Q: How does a small helical protein grip a surface where exposed hydrocarbon lies among charged side chains and backbone groups that water already satisfies? That is the problem at this site on orotate phosphoribosyltransferase from Nitrososphaerota.

The target is: MSYIDELTALLRRSNCVKSGEFTLSSGRRSRIYIDLRSILSHPREFKKLISLCSQAIGEIEFEILAGVESSGIPLATALALENELPMIYVRREAKAHGLGKIVEGDFEPGRRVLVVDDVATTGSSLARAVEALRSAGLLVSDAFVVVDRREGAGEKLAALNVKLTPLATVDQILSRLNGGGSGC

The starting minibinder is: SMSEEEREQRRVRLNFRLEFLQEQKREAQERKREAEAQLRALGGDAGSPEGQALQELIGILARMIENDQRDIASTKAALAAL

Predicted starting complex, target first:
């Protein structure tokens, strides 16, 4: 059984595979939607997911995990704890007090960061996080997500000289769902 | 020298890495084929903004495939050396 089969099964067991008619952030419609928010309510599946993610990022060069607020923070936190790595995070918006800072946590300039989020859609949030982290003096060459929805994130980040590494694409997951459930 | 337990643990990690890289390469190849088909469908409009974006995407995907090929070869060599 491949790691894609294992991932697909844990997403099913944790209610992360939604069916129906959805309008995605890109404007496209889909009958299947992957929503990782439910994983937080399924600790055994979440632990398995973190084990897979830890293996997938094991050869990426980085010193600090950076979670994208809000959805990337639980993933980055669990990865940081599992691997005993320091973590920072990137706020969605600057604080209301006009301080302008959106990178939170302790770090030294020149450290290498892996940007982490749960799902990549257009890549706008990831690109904004990359820019903010670089403005804070950090080195960013890689981003990691659990699922890439193939809505342009990889291309957007590549234009910033950032490699997006997904654990899986939505097409890989859908292929396993159709093969496992199809009567045809 | 590496213990038998350490050797087995490394074998497991390298096999996961090999499978992961092969899946990434396969997906990039499929995406590249799709982008190439879209570019061909543009015909004379390949110089348009859409055509230029497709050409950039094809280049990015080609580099990803080359990197994955290199990393797969390196991973296979490491497995063979165990």

A: It has to compensate for the water it displaces. All structures and binding outcomes here are computed, not measured.

Q: What do F16V and E19H in the binder's first helix do, with L57N in its second?

A: They are predicted to impair binding. Neither this mutant nor the start docks reliably, so contacts cannot explain why.

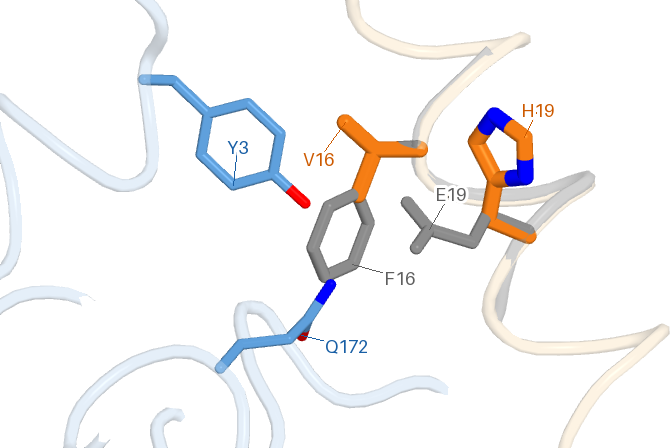
F16V and E19H near target Y3 and Q172, with old side chains gray, new ones orange and target residues blue. These views use one predicted model apiece and draw its polar contacts as dashes; some don't hold up in repeat predictions, and the text doesn't count them.

Q: What about E23S, E27Q and R31Y, along the first helix?

A: Predicted binding is about unchanged, so the start stays. The mutant does find a position: binder S23 and Q27 hydrogen-bond to target Q172, and binder Y31 hydrogen-bonds to target D148 while resting on target R150. These polar contacts may only repay the cost of shedding water.

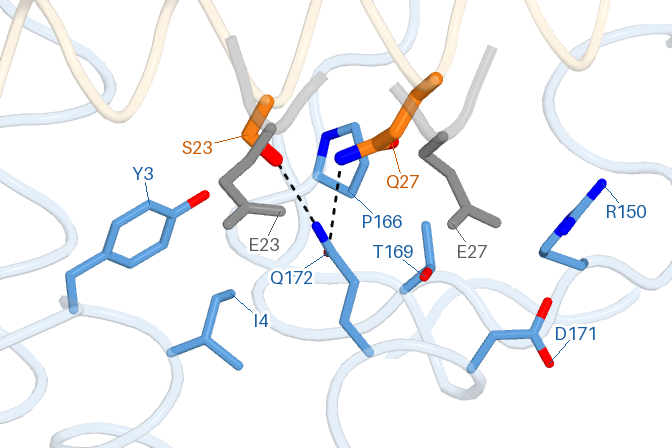
E27Q and E23S near target Y3, T169 and Q172.

Q: And F16Y, R26S and E34M?

A: By the model, this mutant is about as likely to bind as the start. Its placement is uncertain, and nothing is kept.

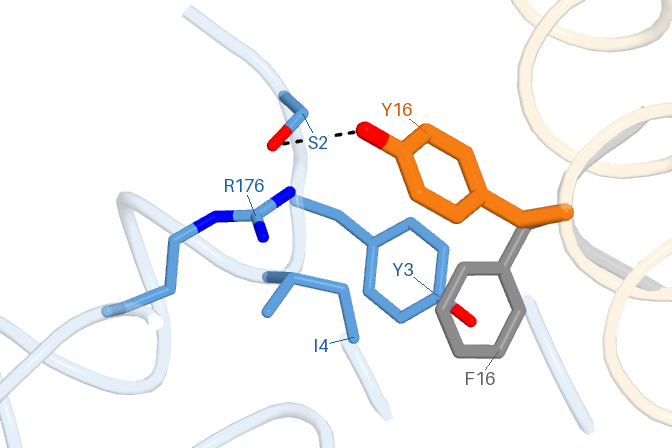
F16Y near target S2, Y3 and I4.

Q: Suppose F16Q and E19F accompany L57N.

A: That is computed to be unfavorable. The aromatic ring moves about one helical turn, but no dependable arrangement emerges to interpret.

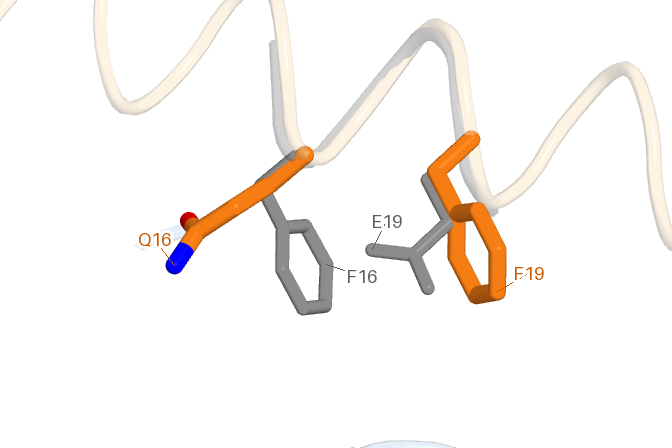
F16Q and E19F on the binder.

Q: Does F16Q fare differently with Q24T and E34D?

A: The combination is computed to be neutral. Removing the ring and shortening two polar side chains leaves the docking unresolved.

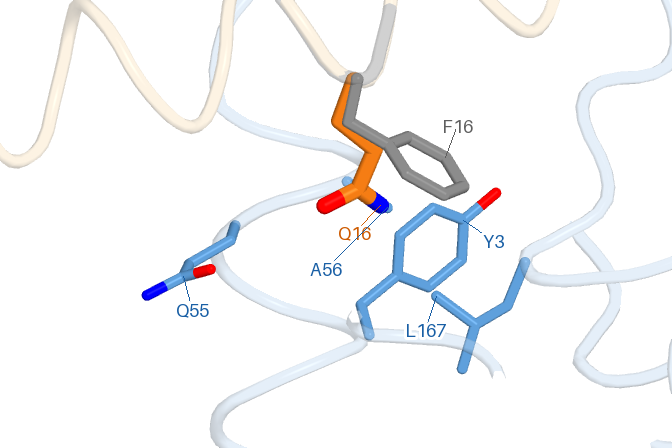
F16Q near target Y3, Q55 and A56.

Q: What happens with F16I and, in the second helix, D71Q?

A: The mutant is less likely to bind, by the model. There are no trustworthy contacts to implicate either the lost ring or the lost charge.

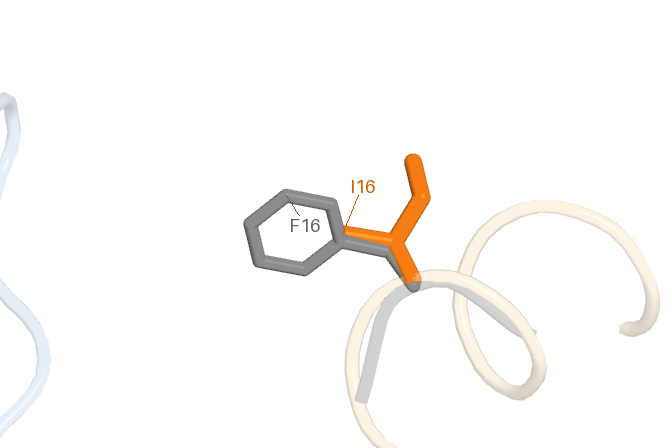
F16I on the binder.

Q: How about R17D and Q24V?

A: They are predicted to impair binding, so the start remains the best design so far. One reverses a charge and the other removes an amide, but without a settled complex the cause is unclear.

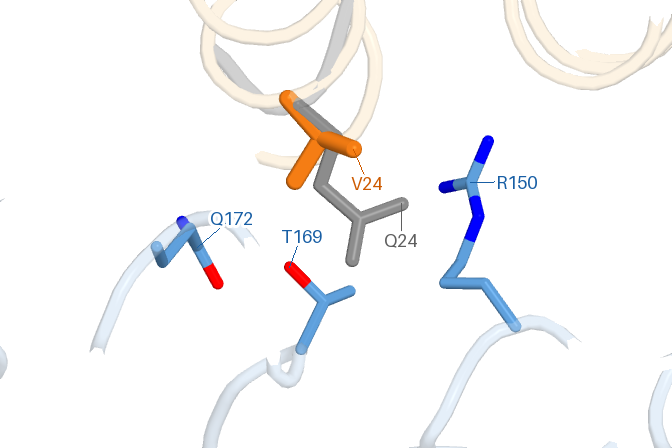
Q24V near target R150, T169 and Q172.

Q: And R17M, E27L and D71Q?

A: The modelled interface improves greatly, and all three are carried forward. The binder now docks in a defined way, with its L27 against target P166 and T169, its M17 against target E59, and its Q71 just grazing that glutamate. Leucine plausibly suits the proline ring and threonine methyl better than glutamate or the earlier glutamine, though no mutation is isolated here.

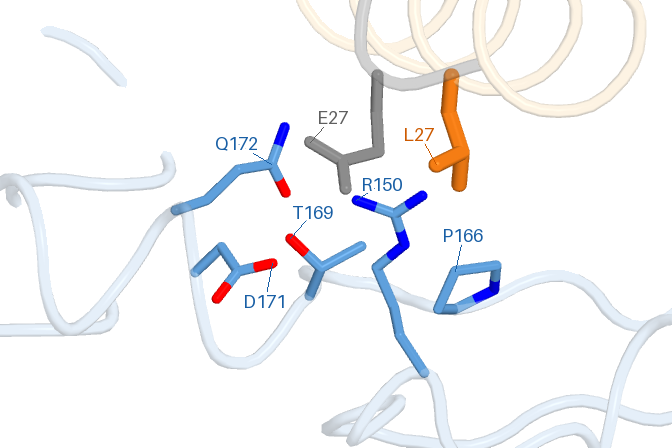
E27L near target R150, P166 and T169.

Q: On that design, what do F16Y and E56L do?

A: They make binding far less likely, by the model. Binder F16 nestles among target Y3, L52, Q55 and A56, whereas binder E56 has no lasting partner. The mutant loses its defined position, perhaps because tyrosine's hydroxyl fits that patch poorly, though E56L could contribute.

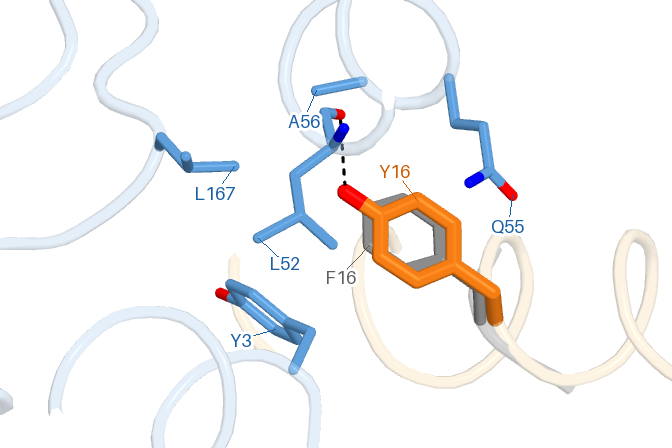
F16Y near target Y3, L52, Q55 and A56.

Q: What about M17R with E23R?

A: The pair is computed to be strongly favorable, giving the best design so far. Binder R17 keeps methionine's packing against target E59 and adds a salt bridge. Binder R23 still lies against target Y3 and I4, but loses glutamate's hydrogen bond to target Q172 and approaches the positive target R176. The salt bridge seems the likelier benefit, although the two effects are not separated.

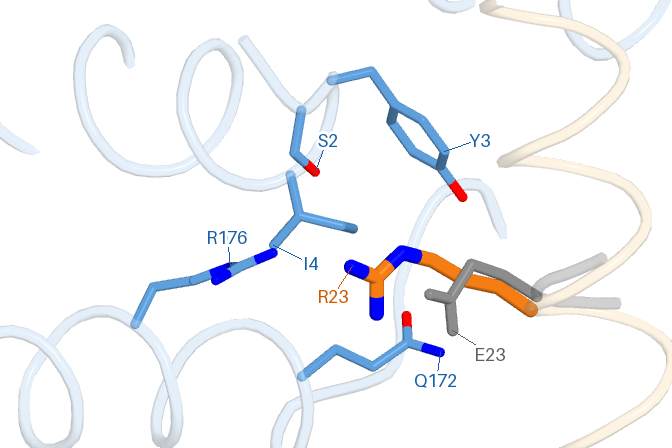
E23R near target Y3, I4, Q172 and R176.

Q: How do R23Q, L27Y and R31E fare?

A: The modelled interface deteriorates sharply, and docking becomes uncertain. Beforehand, binder L27 touches target R150, P166 and T169, while binder R31 hydrogen-bonds to the backbone of target G154 and pairs with target E155. Glutamate might repel that acid, and tyrosine might crowd leucine's place.

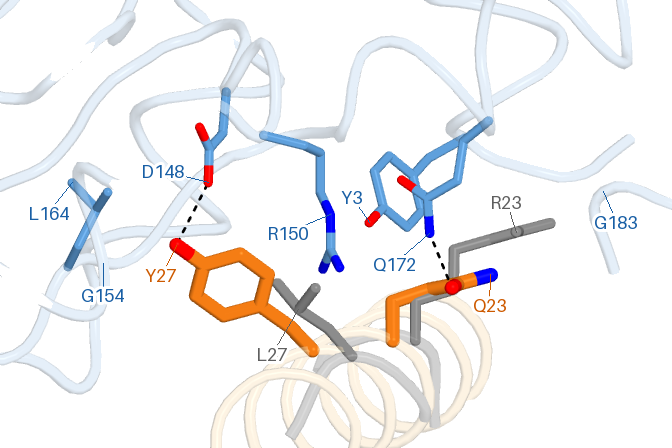
L27Y and R23Q near target Y3, R150 and Q172.

Q: And F16I with F20Q?

A: Predicted binding hardly changes, and neither is kept. Binder I16 retains the ring's neighbors except target L52. Binder F20 sits against target Y3, A56, T165 and L167, whereas Q20 hydrogen-bonds to the backbone of target L167. The binder shifts, its R10 gaining a salt bridge to target E59 and its E19 losing hydrogen bonds to target S2 and Y3. Gains and losses appear to cancel.

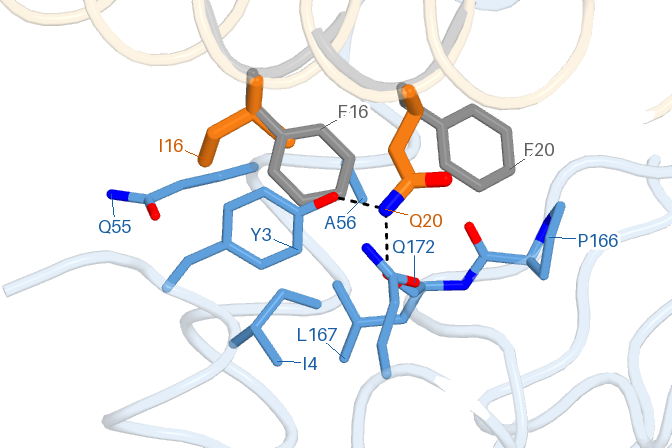
F20Q and F16I near target Y3, A56 and L167.

Q: What of F16M, F20N and R23E?

A: They are predicted to improve binding, and this becomes the best design so far. Binder M16 covers target Y3, Q55 and A56, giving up L52. Binder N20 trades aromatic packing for a hydrogen bond to the backbone of target P166. Binder E23 only brushes target Q172, but removes the like charge near target R176. A shift again pairs binder R10 with target E59 at the cost of binder E19's hydrogen bonds. Relieved repulsion, methionine's flexibility or the shorter amide could each help.

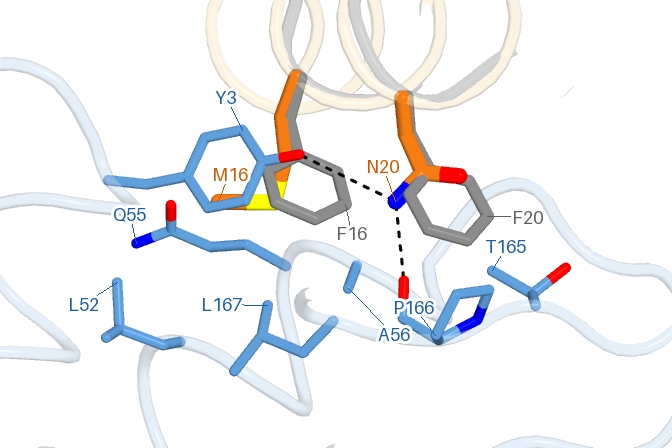
F16M and F20N near target Y3, Q55, A56 and P166.

Q: What follows from L14Y and M64H, one in each helix?

A: Binding is much less likely, by the model. Binder L14 leans on target E59, but tyrosine finds no stable partner. Binder M64 lies across target G154, E155 and A158, while histidine meets target K163 instead. The binder moves, and its R10 and R13 lose their salt bridges to target E59. Rigid rings may fit these spots less well than aliphatic chains.

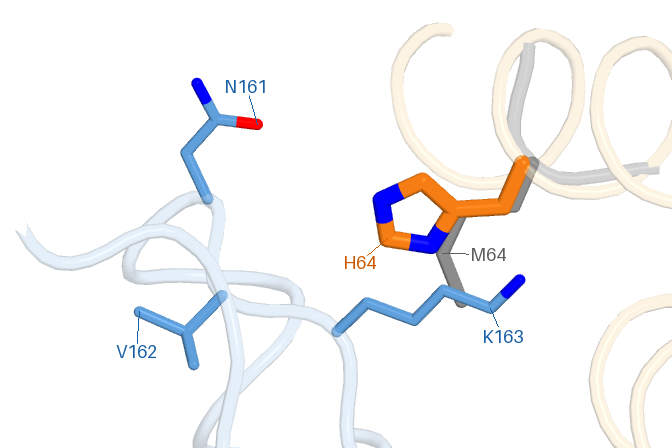
M64H near target N161, V162 and K163.

Q: And R13F with L57V?

A: These are computed to be very unfavorable, leaving no reliable placement. Phenylalanine cannot replace the salt bridge from binder R13 to target E59, and valine may be too short to reach target E155 as binder L57 does. Either could be responsible.

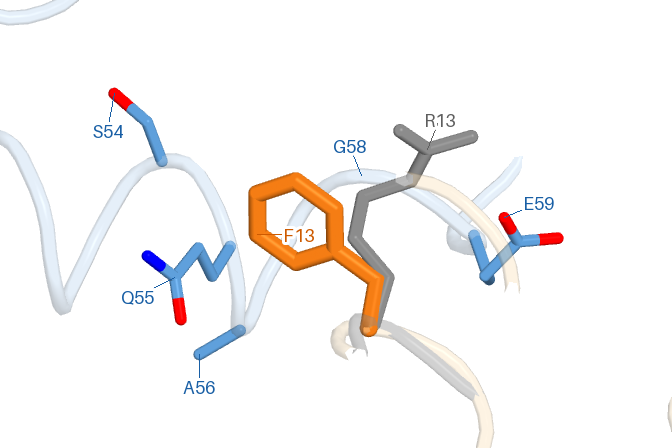
R13F near target Q55, G58 and E59.

Q: What do R17S and L61I do?

A: The modelled interface deteriorates markedly. Binder R17 rests on target E59 and binder L61 on target E155, but neither replacement holds a contact. The binder shifts, and its M16 leaves target Q55 and A56. Reach probably matters, since serine is short and isoleucine branches close to the backbone.

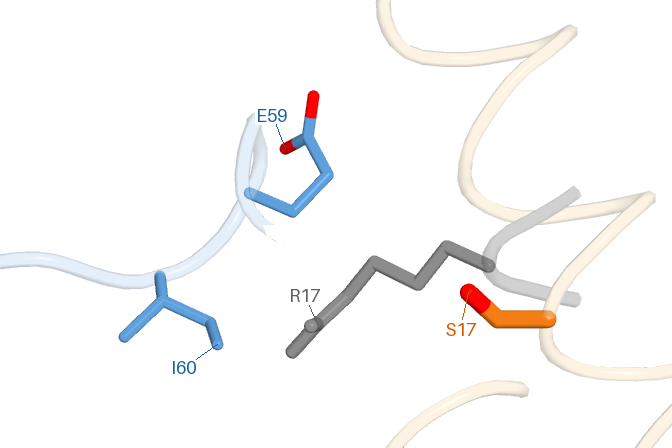
R17S near target E59 and I60.

Q: How about L14R, M16W and M64H?

A: They are predicted to impair binding severely, and no clear docking survives. The replaced side chains touch three target regions, around E59, Y3 and E155. Tryptophan may be too bulky, and M64H again accompanies a loss, but so does a mutation at binder position 14, so blame stays unassigned.

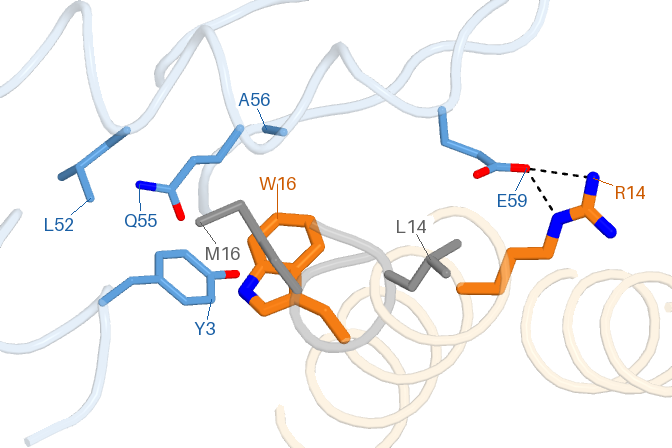
M16W and L14R near target Y3, Q55 and E59.

Q: Which design comes out best overall?

A: The one differing from the start by F16M, F20N, E27L and D71Q. By the model it is far more likely to bind, and its interface is confidently placed.

Its sequence is: SMSEEEREQRRVRLNMRLENLQEQKRLAQERKREAEAQLRALGGDAGSPEGQALQELIGILARMIENDQRQIASTKAALAAL

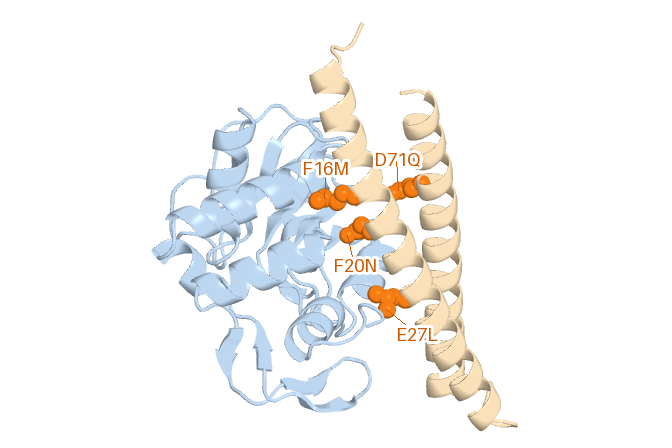
The whole final complex, with the target pale blue, the binder pale orange and side chains that differ from the start as orange spheres.

Q: So what does this target want from a binder?

A: The predictions favor surrounding target E59 with long side chains: binder R10 and R13 for salt bridges, L14 and R17 for packing. Further along that helix, they favor a moderately sized nonpolar residue at 16 against target Y3, Q55 and A56, a small amide at 20 for the backbone of target P166, and leucine at 27 beside target R150.

On the second helix, binder L57, I60, L61 and M64 lay nonpolar chains around target E155, while binder D68 pairs with target K163 and binder Q71 rests against it. Charged target residues thus offer hydrocarbon stems to pack against as well as charges to match.

The predictions argue against aromatic rings at binder positions 13, 14, 27 and 64, tyrosine or tryptophan at 16, reduced reach at 17, 57 and 61, and an acid at 31. Each warning is an inference from mutations made in combination.